Designing an antibody against an RHS repeat protein

An arginine stands on one strand of this target, with an isoleucine for a neighbour and acidic side chains nearby. The target is an RHS repeat domain-containing protein from Gammaproteobacteria, possibly just one domain of it, and the binder is an antibody Fv. All structures and binding changes here are a computer model's predictions, not laboratory observations.

Target sequence: VNTRYEYDGLGNLTRLVSPDSGTTTFEHDAAGNVIRRTDARGTVTEYRYDALNRLIERHSPSDPSLDVQYRYDLTADGNKGIGRL

Starting heavy and light chains: VH: DVQLQESGPSLVKPSQTLSLTCSVTGDSISSGQWSWIRKFPGNRLEYMGYVNYEGDAHYNPSLKSRISITRDTSKNQYYLDLNSVTTEDTATYYCANFLLDYWGQGTLVTVSA VL: DIVLTQSPATLSVTPGNSVSLSCRASQSLSVFLHWYQQKSHESPRLLIKYADILESGIPSRFSGSGSGTDFTLSINSVETEDFGMYFCQQDRSTIATFGGGTKLEIK

In silico complex, binder last:
Amino acid sequence: VNTRYEYDGLGNLTRLVSPDSGTTTFEHDAAGNVIRRTDARGTVTEYRYDALNRLIERHSPSDPSLDVQYRYDLTADGNKGIGRL
Amino acid sequence: DVQLQESGPSLVKPSQTLSLTCSVTGDSISSGQWSWIRKFPGNRLEYMGYVNYEGDAHYNPSLKSRISITRDTSKNQYYLDLNSVTTEDTATYYCANFLLDYWGQGTLVTVSA
Amino acid sequence: DIVLTQSPATLSVTPGNSVSLSCRASQSLSVFLHWYQQKSHESPRLLIKYADILESGIPSRFSGSGSGTDFTLSINSVETEDFGMYFCQQDRSTIATFGGGTKLEIK
């Protein structure tokens, strides 16, 4: 019994079929970021990214109380932002 | 692939219960979430509610006292019951998955004396 | 409730011209706004997801833009098969809502 993986033409994982956990599907934006994940129960998670392709929001349409926002700090000396949950 | 098909009466009398069935093929409904939507004359769409993978339903508050969405996983079907209908419930009724990627063909239900 | 207001209600256009359709939300949706087309006697068809991502199989003359509360669907060089209703839809809340629709018709 084998786990099956499917990919789009850019190499992004679009579907995972597990004998144990069932089918999970993934959709991507043009940069290859996952914008939607649907698990075998049909539970949907959606993702938003900033211009640097860093995750800034995870959204749960069926239960928005689970939503997470991510903020990234910048320092005065010109360092790139430091990612934090 | 997943296909959805609505079935039920096309004519319902006022004050009765409108009952529709969505038959799903190509996947098991026990592992997904499933919606009902309707389109009124005049082209307004209304999301009515959905049933989740545990069989729990979530309803549009505008319908909460009148609506019931249930399922029968052994038949791979889920159902809409809308109580105490009036002529204002005349609409085309669609079943669809939660993501609204897959829609049935729709069934027109007319509520008339 | 999240209210989506579409404008204009009706848009008359000569094929070959370009149009833009507006959807405004009563509160921020971030990017969780989708666009559907519905032609007579058909089920709705997803065109654009997440404000600006074109659904597979949809012609590239369709595009979307916006975030927060203001969203736009654009059709470059309208074709005769494009006439029909267009709806925006949000999934920011548990119970999705649709805009009132824009009817695109031949001038």

Numbering runs sequentially along each chain rather than by an antibody scheme. Binder residues are called heavy or light. The arginine is target R36, and both chains touch it. The heavy chain also meets the target's loops at R41 and P61, while the light chain lies across target I35, E46, R48, E57 and H59. The starting design is the current lead until another improves on it.

Heavy L99, in CDR-H3, packs against target R36 and V44. Light D91, in CDR-L3, touches target P61, makes a backbone hydrogen bond to H59 and sits near the like charge of E46. Would heavy L99→F + light D91→W strengthen the binder's grip? No, the predicted grip is far weaker. The model finds no reliable binding pose. Two new aromatic side chains may crowd the interface, though either could be responsible.

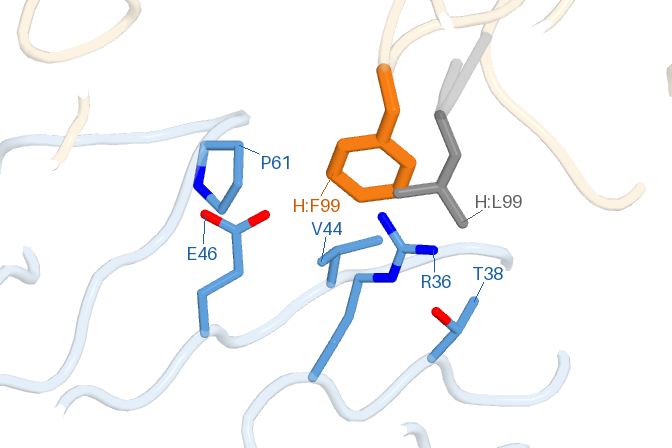
Heavy L99→F near target R36, V44 and E46, with the old side chain gray, the new one orange and target residues blue. These views use one predicted model apiece and draw its polar contacts as dashes; the text follows the consensus of the predictions, so the two can differ.

Light V31, in CDR-L1, rests on target R48. Light Y50, in CDR-L2, covers target I35, R36 and E46 and hydrogen bonds to E46. How would binding shift with light V31→K + light Y50→W? It is predicted to weaken sharply, with no dependable pose. Lysine could be repelled by the target arginine, or tryptophan could be too broad for the tyrosine's place.

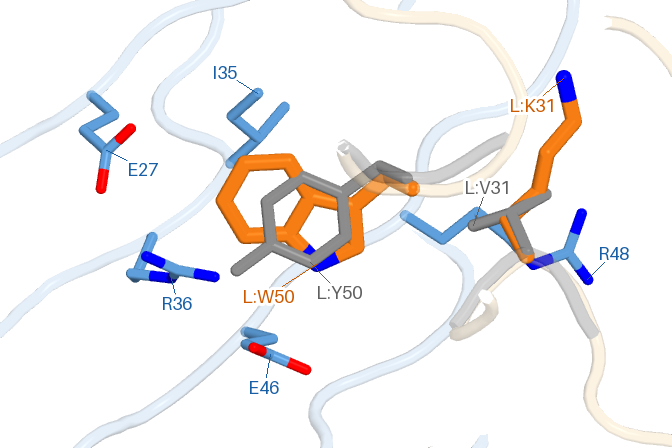
Light Y50→W and light V31→K with target I35, R36, E46 and R48.

Heavy Q33, in CDR-H1, lies against target G42 and hydrogen bonds to its backbone. Is heavy Q33→D favourable or unfavourable? Strongly unfavourable, the model predicts, and it cannot place the antibody with confidence. Aspartate is shorter and has no amide to donate a hydrogen bond, so it probably cannot keep that hold on the backbone.

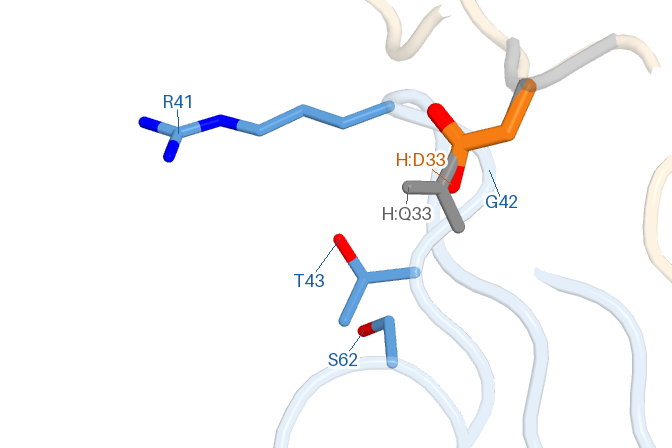
Heavy Q33→D, laid onto the earlier pose, near target R41, G42 and T43.

Heavy Y50, in CDR-H2, only grazes target S62, while light V31 leans on target R48. Would heavy Y50→L + light V31→I tighten the grip? No, computed binding falls steeply and no convincing pose emerges. The contacts offer little explanation for so large a loss.

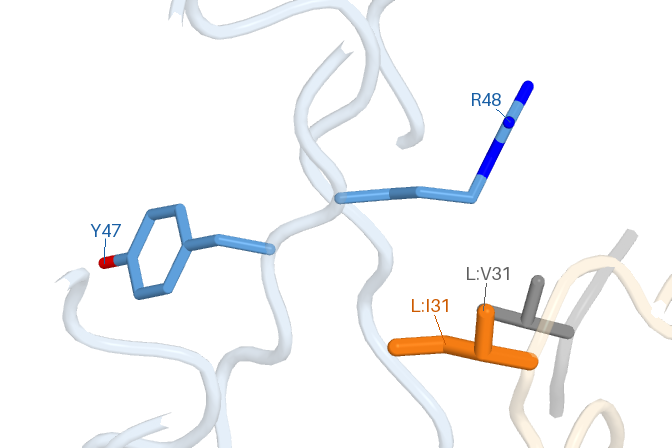
Light V31→I beside target Y47 and R48.

Light Y50 offers its ring to target I35, R36 and E46, and its hydroxyl to E46. What would light Y50→F do to binding? The model expects it to strengthen greatly, and this design becomes the current lead.

Phenylalanine keeps the packing against those residues. The hydrogen bond goes, as does a salt bridge between heavy D101 and target R36. The ring therefore seems to be what matters, and the hydroxyl may have cost more to pull out of water than its bond repaid.

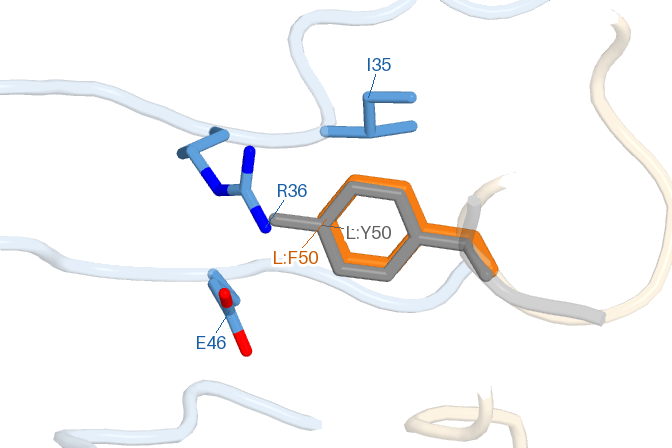
Light Y50→F against target I35, R36 and E46.

Heavy G32, in CDR-H1, brushes target R41 and G42. Light R92, in CDR-L3, forms a salt bridge with target E57 and, in the current lead, a backbone hydrogen bond to H59. Does heavy G32→D + light R92→N help or hurt? It hurts predicted binding badly, leaving no trustworthy pose. Asparagine cannot form the salt bridge, a plausible cause, but replacing the glycine may also disturb its loop.

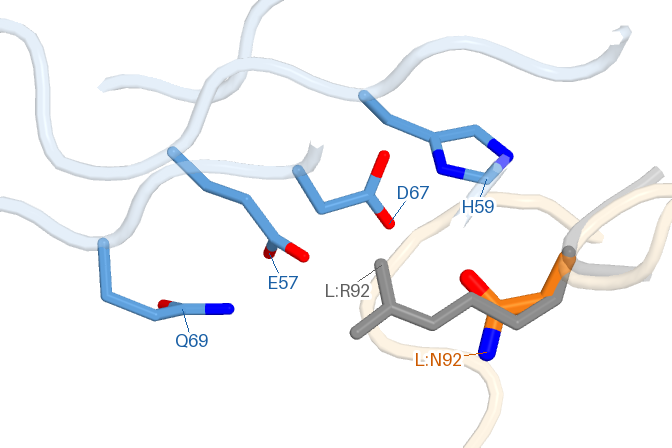
Light R92→N, laid onto the earlier pose, near target E57 and H59.

Heavy F98, in CDR-H3, now packs against target V44, P61 and S62, and light R92 still pairs with target E57. Would heavy F98→L + light R92→Q give a firmer hold? No, the modelled hold is much weaker, and the pose is uncertain. A broad ring and a positive charge disappear together, so their effects cannot be separated here.

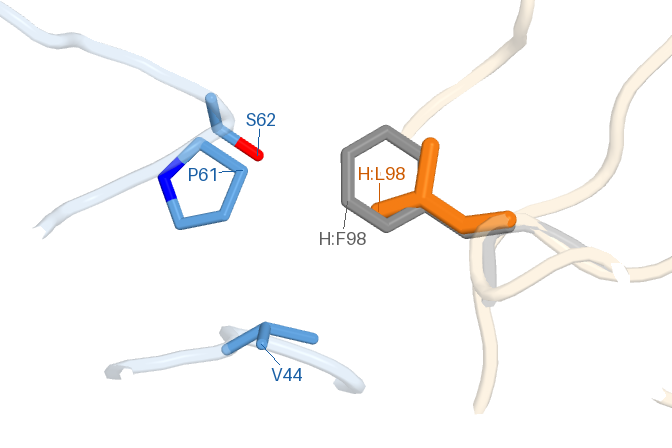
Heavy F98→L, laid onto the earlier pose, by target V44, P61 and S62.

Light S93, in CDR-L3, makes only glancing contact with target P61 and P64. How would binding respond to light S93→E? It is predicted to drop a long way. The glutamate just skims target P61, and heavy Q33 stops packing against target G42. An added negative charge may be unwelcome on this acidic target, but the local contacts do not account for the size of the effect.

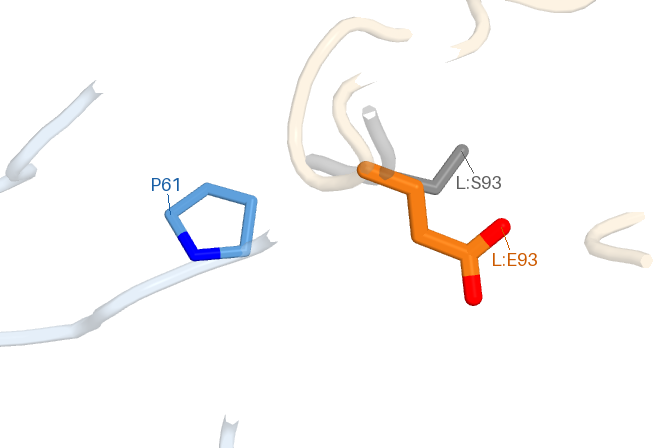
Light S93→E near target P61, with the old binder laid onto the new pose.

Heavy D101, in CDR-H3, has no lasting contact with the target in the current lead. Is heavy D101→E favourable or unfavourable? Unfavourable, with a clear fall in predicted binding. The longer side chain forms a salt bridge with target R36 but also approaches the like charge of target E27, and light R92 loses its backbone bond to target H59. Those costs may outweigh the new bridge.

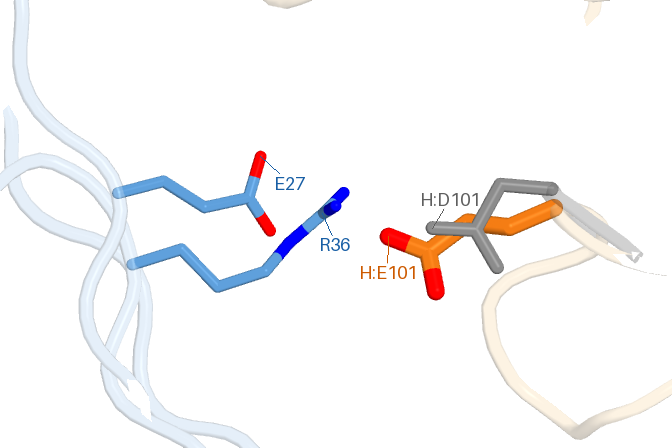
Heavy D101→E with target E27 and R36.

Light V31 sits against target R48, and light F50 against target I35, R36 and E46. Would light V31→T + light F50→Y improve the grip? No, it is computed to loosen greatly.

Threonine adds a hydrogen bond to target R48, tyrosine bonds to target R36 and E46, and heavy D101 regains its salt bridge. Meanwhile light S30 loses its bond to target R48, and heavy Q33 and heavy F98 lose packing on target G42 and V44 respectively. Undoing the earlier gain at light 50 could explain much of this, leaving the threonine's share unknown. More hydrogen bonds need not make a better design.

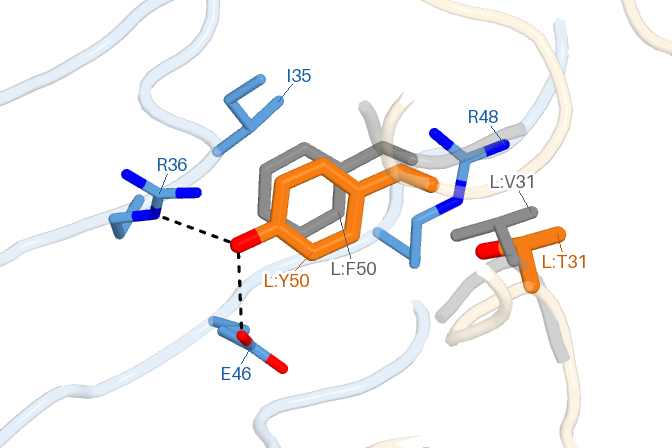
Light F50→Y and light V31→T with target I35, R36, E46 and R48.

Heavy G32 is at the fringe of target R41 and G42, while heavy L99 packs against target R36 and V44. Where would heavy G32→Y + heavy L99→S take binding? Probably nowhere: the prediction is about level, and the current lead stays. Tyrosine lightly touches target R15, T25, T38 and G42, serine scarcely reaches the leucine's partners, and heavy D101 comes near target E27. Either both mutations are tolerated or their effects cancel.

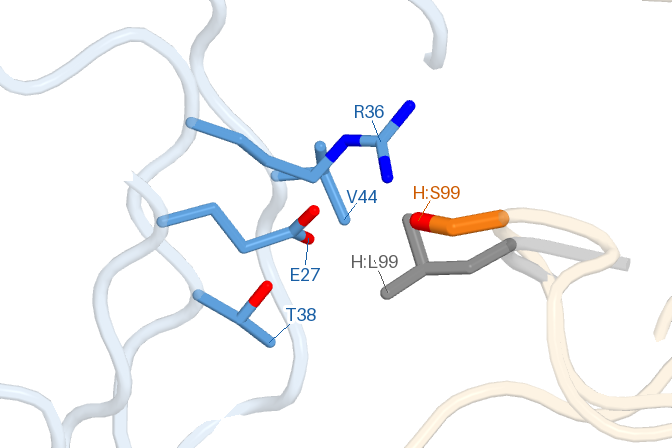
Heavy L99→S near target R36, T38 and V44.

Light S30, in CDR-L1, hydrogen bonds to target R48 and E57, and heavy F98 lies over target V44, P61 and S62. Is heavy F98→L + light S30→Y good or bad for binding? Very bad, by the model's estimate, with no settled pose. Tyrosine may be too large to reproduce the serine's bonds, but the missing phenylalanine ring could be enough by itself.

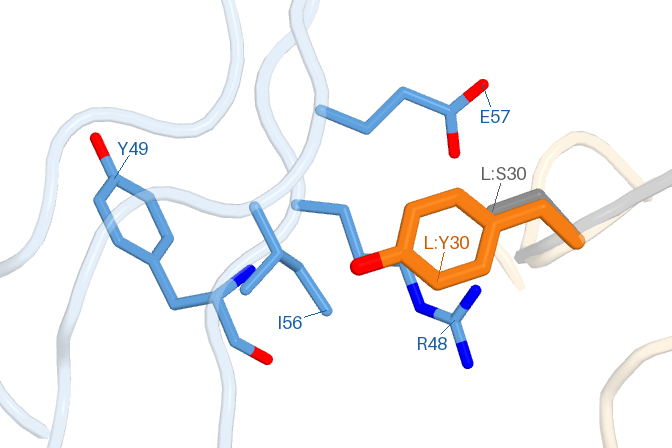
Light S30→Y, laid onto the earlier pose, near target R48 and E57.

Heavy L99 still meets target R36 and V44, and heavy D101 still lacks a stable partner. Would heavy L99→I + heavy D101→E strengthen the grip? Yes, predicted binding is clearly stronger, and both mutations carry into the current lead.

Isoleucine packs against the same residues, while the glutamate makes no persistent contact. Since heavy D101→E alone was a loss, it is the isoleucine that turns the result around, although it is never tried without the glutamate. Its branched shape may fit better or steady the loop; the contacts do not say.

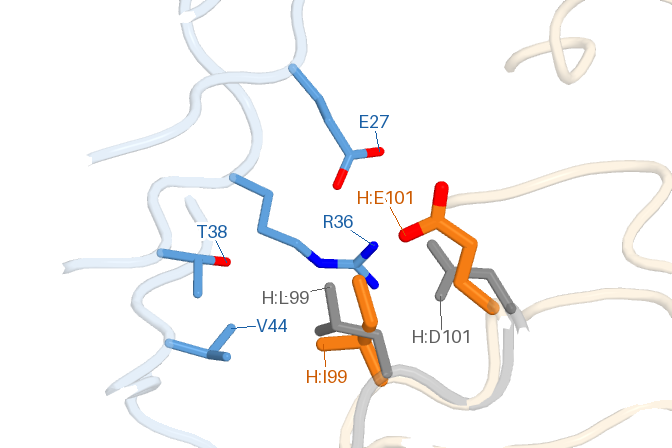
Heavy L99→I and heavy D101→E with target E27, R36 and V44.

Heavy F98 continues to span target V44, P61 and S62. How would binding shift with heavy F98→L alone? It is expected to weaken severely. Leucine only grazes target V44 and S62. Heavy Y50 gains a hold on target S62, but light R92 and light T94 lose their hydrogen bonds to target H59 and P61, light T94 leaves S62, and heavy E101 nears target E27. The ring appears to seat this target loop for both chains, which fits the earlier losses with leucine here.

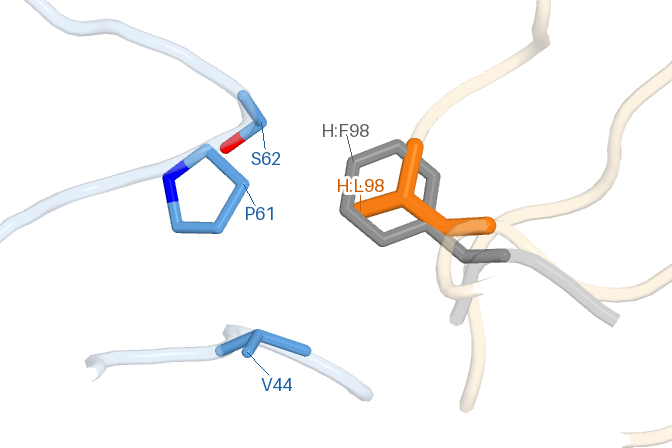
Heavy F98→L by target V44, P61 and S62.

Light R92 keeps its salt bridge to target E57 and its backbone bond to H59. Is light R92→T favourable or unfavourable? Heavily unfavourable in the prediction, so the current lead stands. Threonine makes only faint contact with target H59 and P64, and light T94 loses its bond to the backbone of target P61. Arginine's reach and charge probably anchor CDR-L3, consistent with the asparagine and glutamine designs.

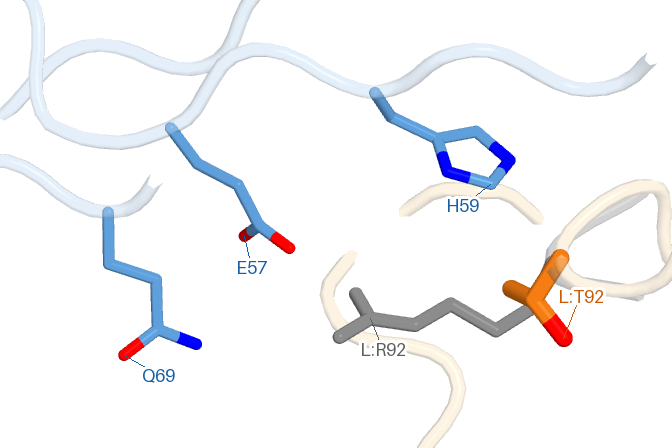
Light R92→T near target E57, H59 and Q69.

The best design overall carries light Y50→F + heavy L99→I + heavy D101→E. It is predicted to bind far better than the start, with a confidently modelled interface.

Final heavy and light chains: VH: DVQLQESGPSLVKPSQTLSLTCSVTGDSISSGQWSWIRKFPGNRLEYMGYVNYEGDAHYNPSLKSRISITRDTSKNQYYLDLNSVTTEDTATYYCANFILEYWGQGTLVTVSA VL: DIVLTQSPATLSVTPGNSVSLSCRASQSLSVFLHWYQQKSHESPRLLIKFADILESGIPSRFSGSGSGTDFTLSINSVETEDFGMYFCQQDRSTIATFGGGTKLEIK

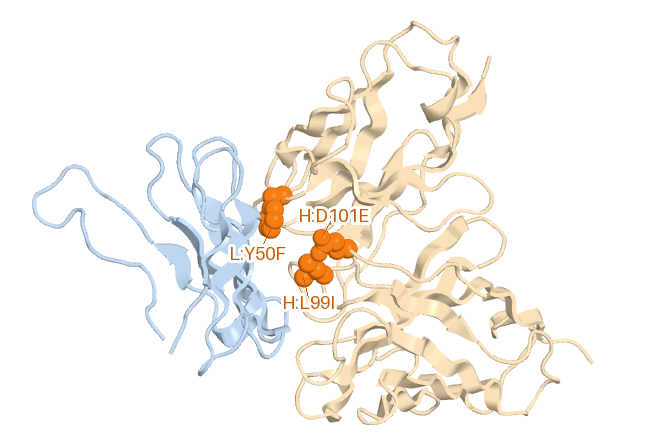
The final complex, with the target pale blue, the binder pale orange and the side chains that differ from the start as orange spheres.

For this target, the predictions favour a phenylalanine at light 50 over target I35, R36 and E46, and another at heavy 98 over target V44, P61 and S62. They favour arginine at light 92 for target E57 and glutamine at heavy 33 for the backbone of target G42. Isoleucine does best at heavy 99, with glutamate at heavy 101, though serine is tolerated in one pairing. Light S30 and light V31 are reasonable to keep beside target R48, but neither is changed alone.

The predictions disfavour a hydroxyl on the light 50 ring, a smaller side chain at heavy 98, a neutral one at light 92, and acids at heavy 33 or light 93. A salt bridge to target R36 does not seem worth chasing, since the best design covers that arginine with nonpolar side chains and does without one.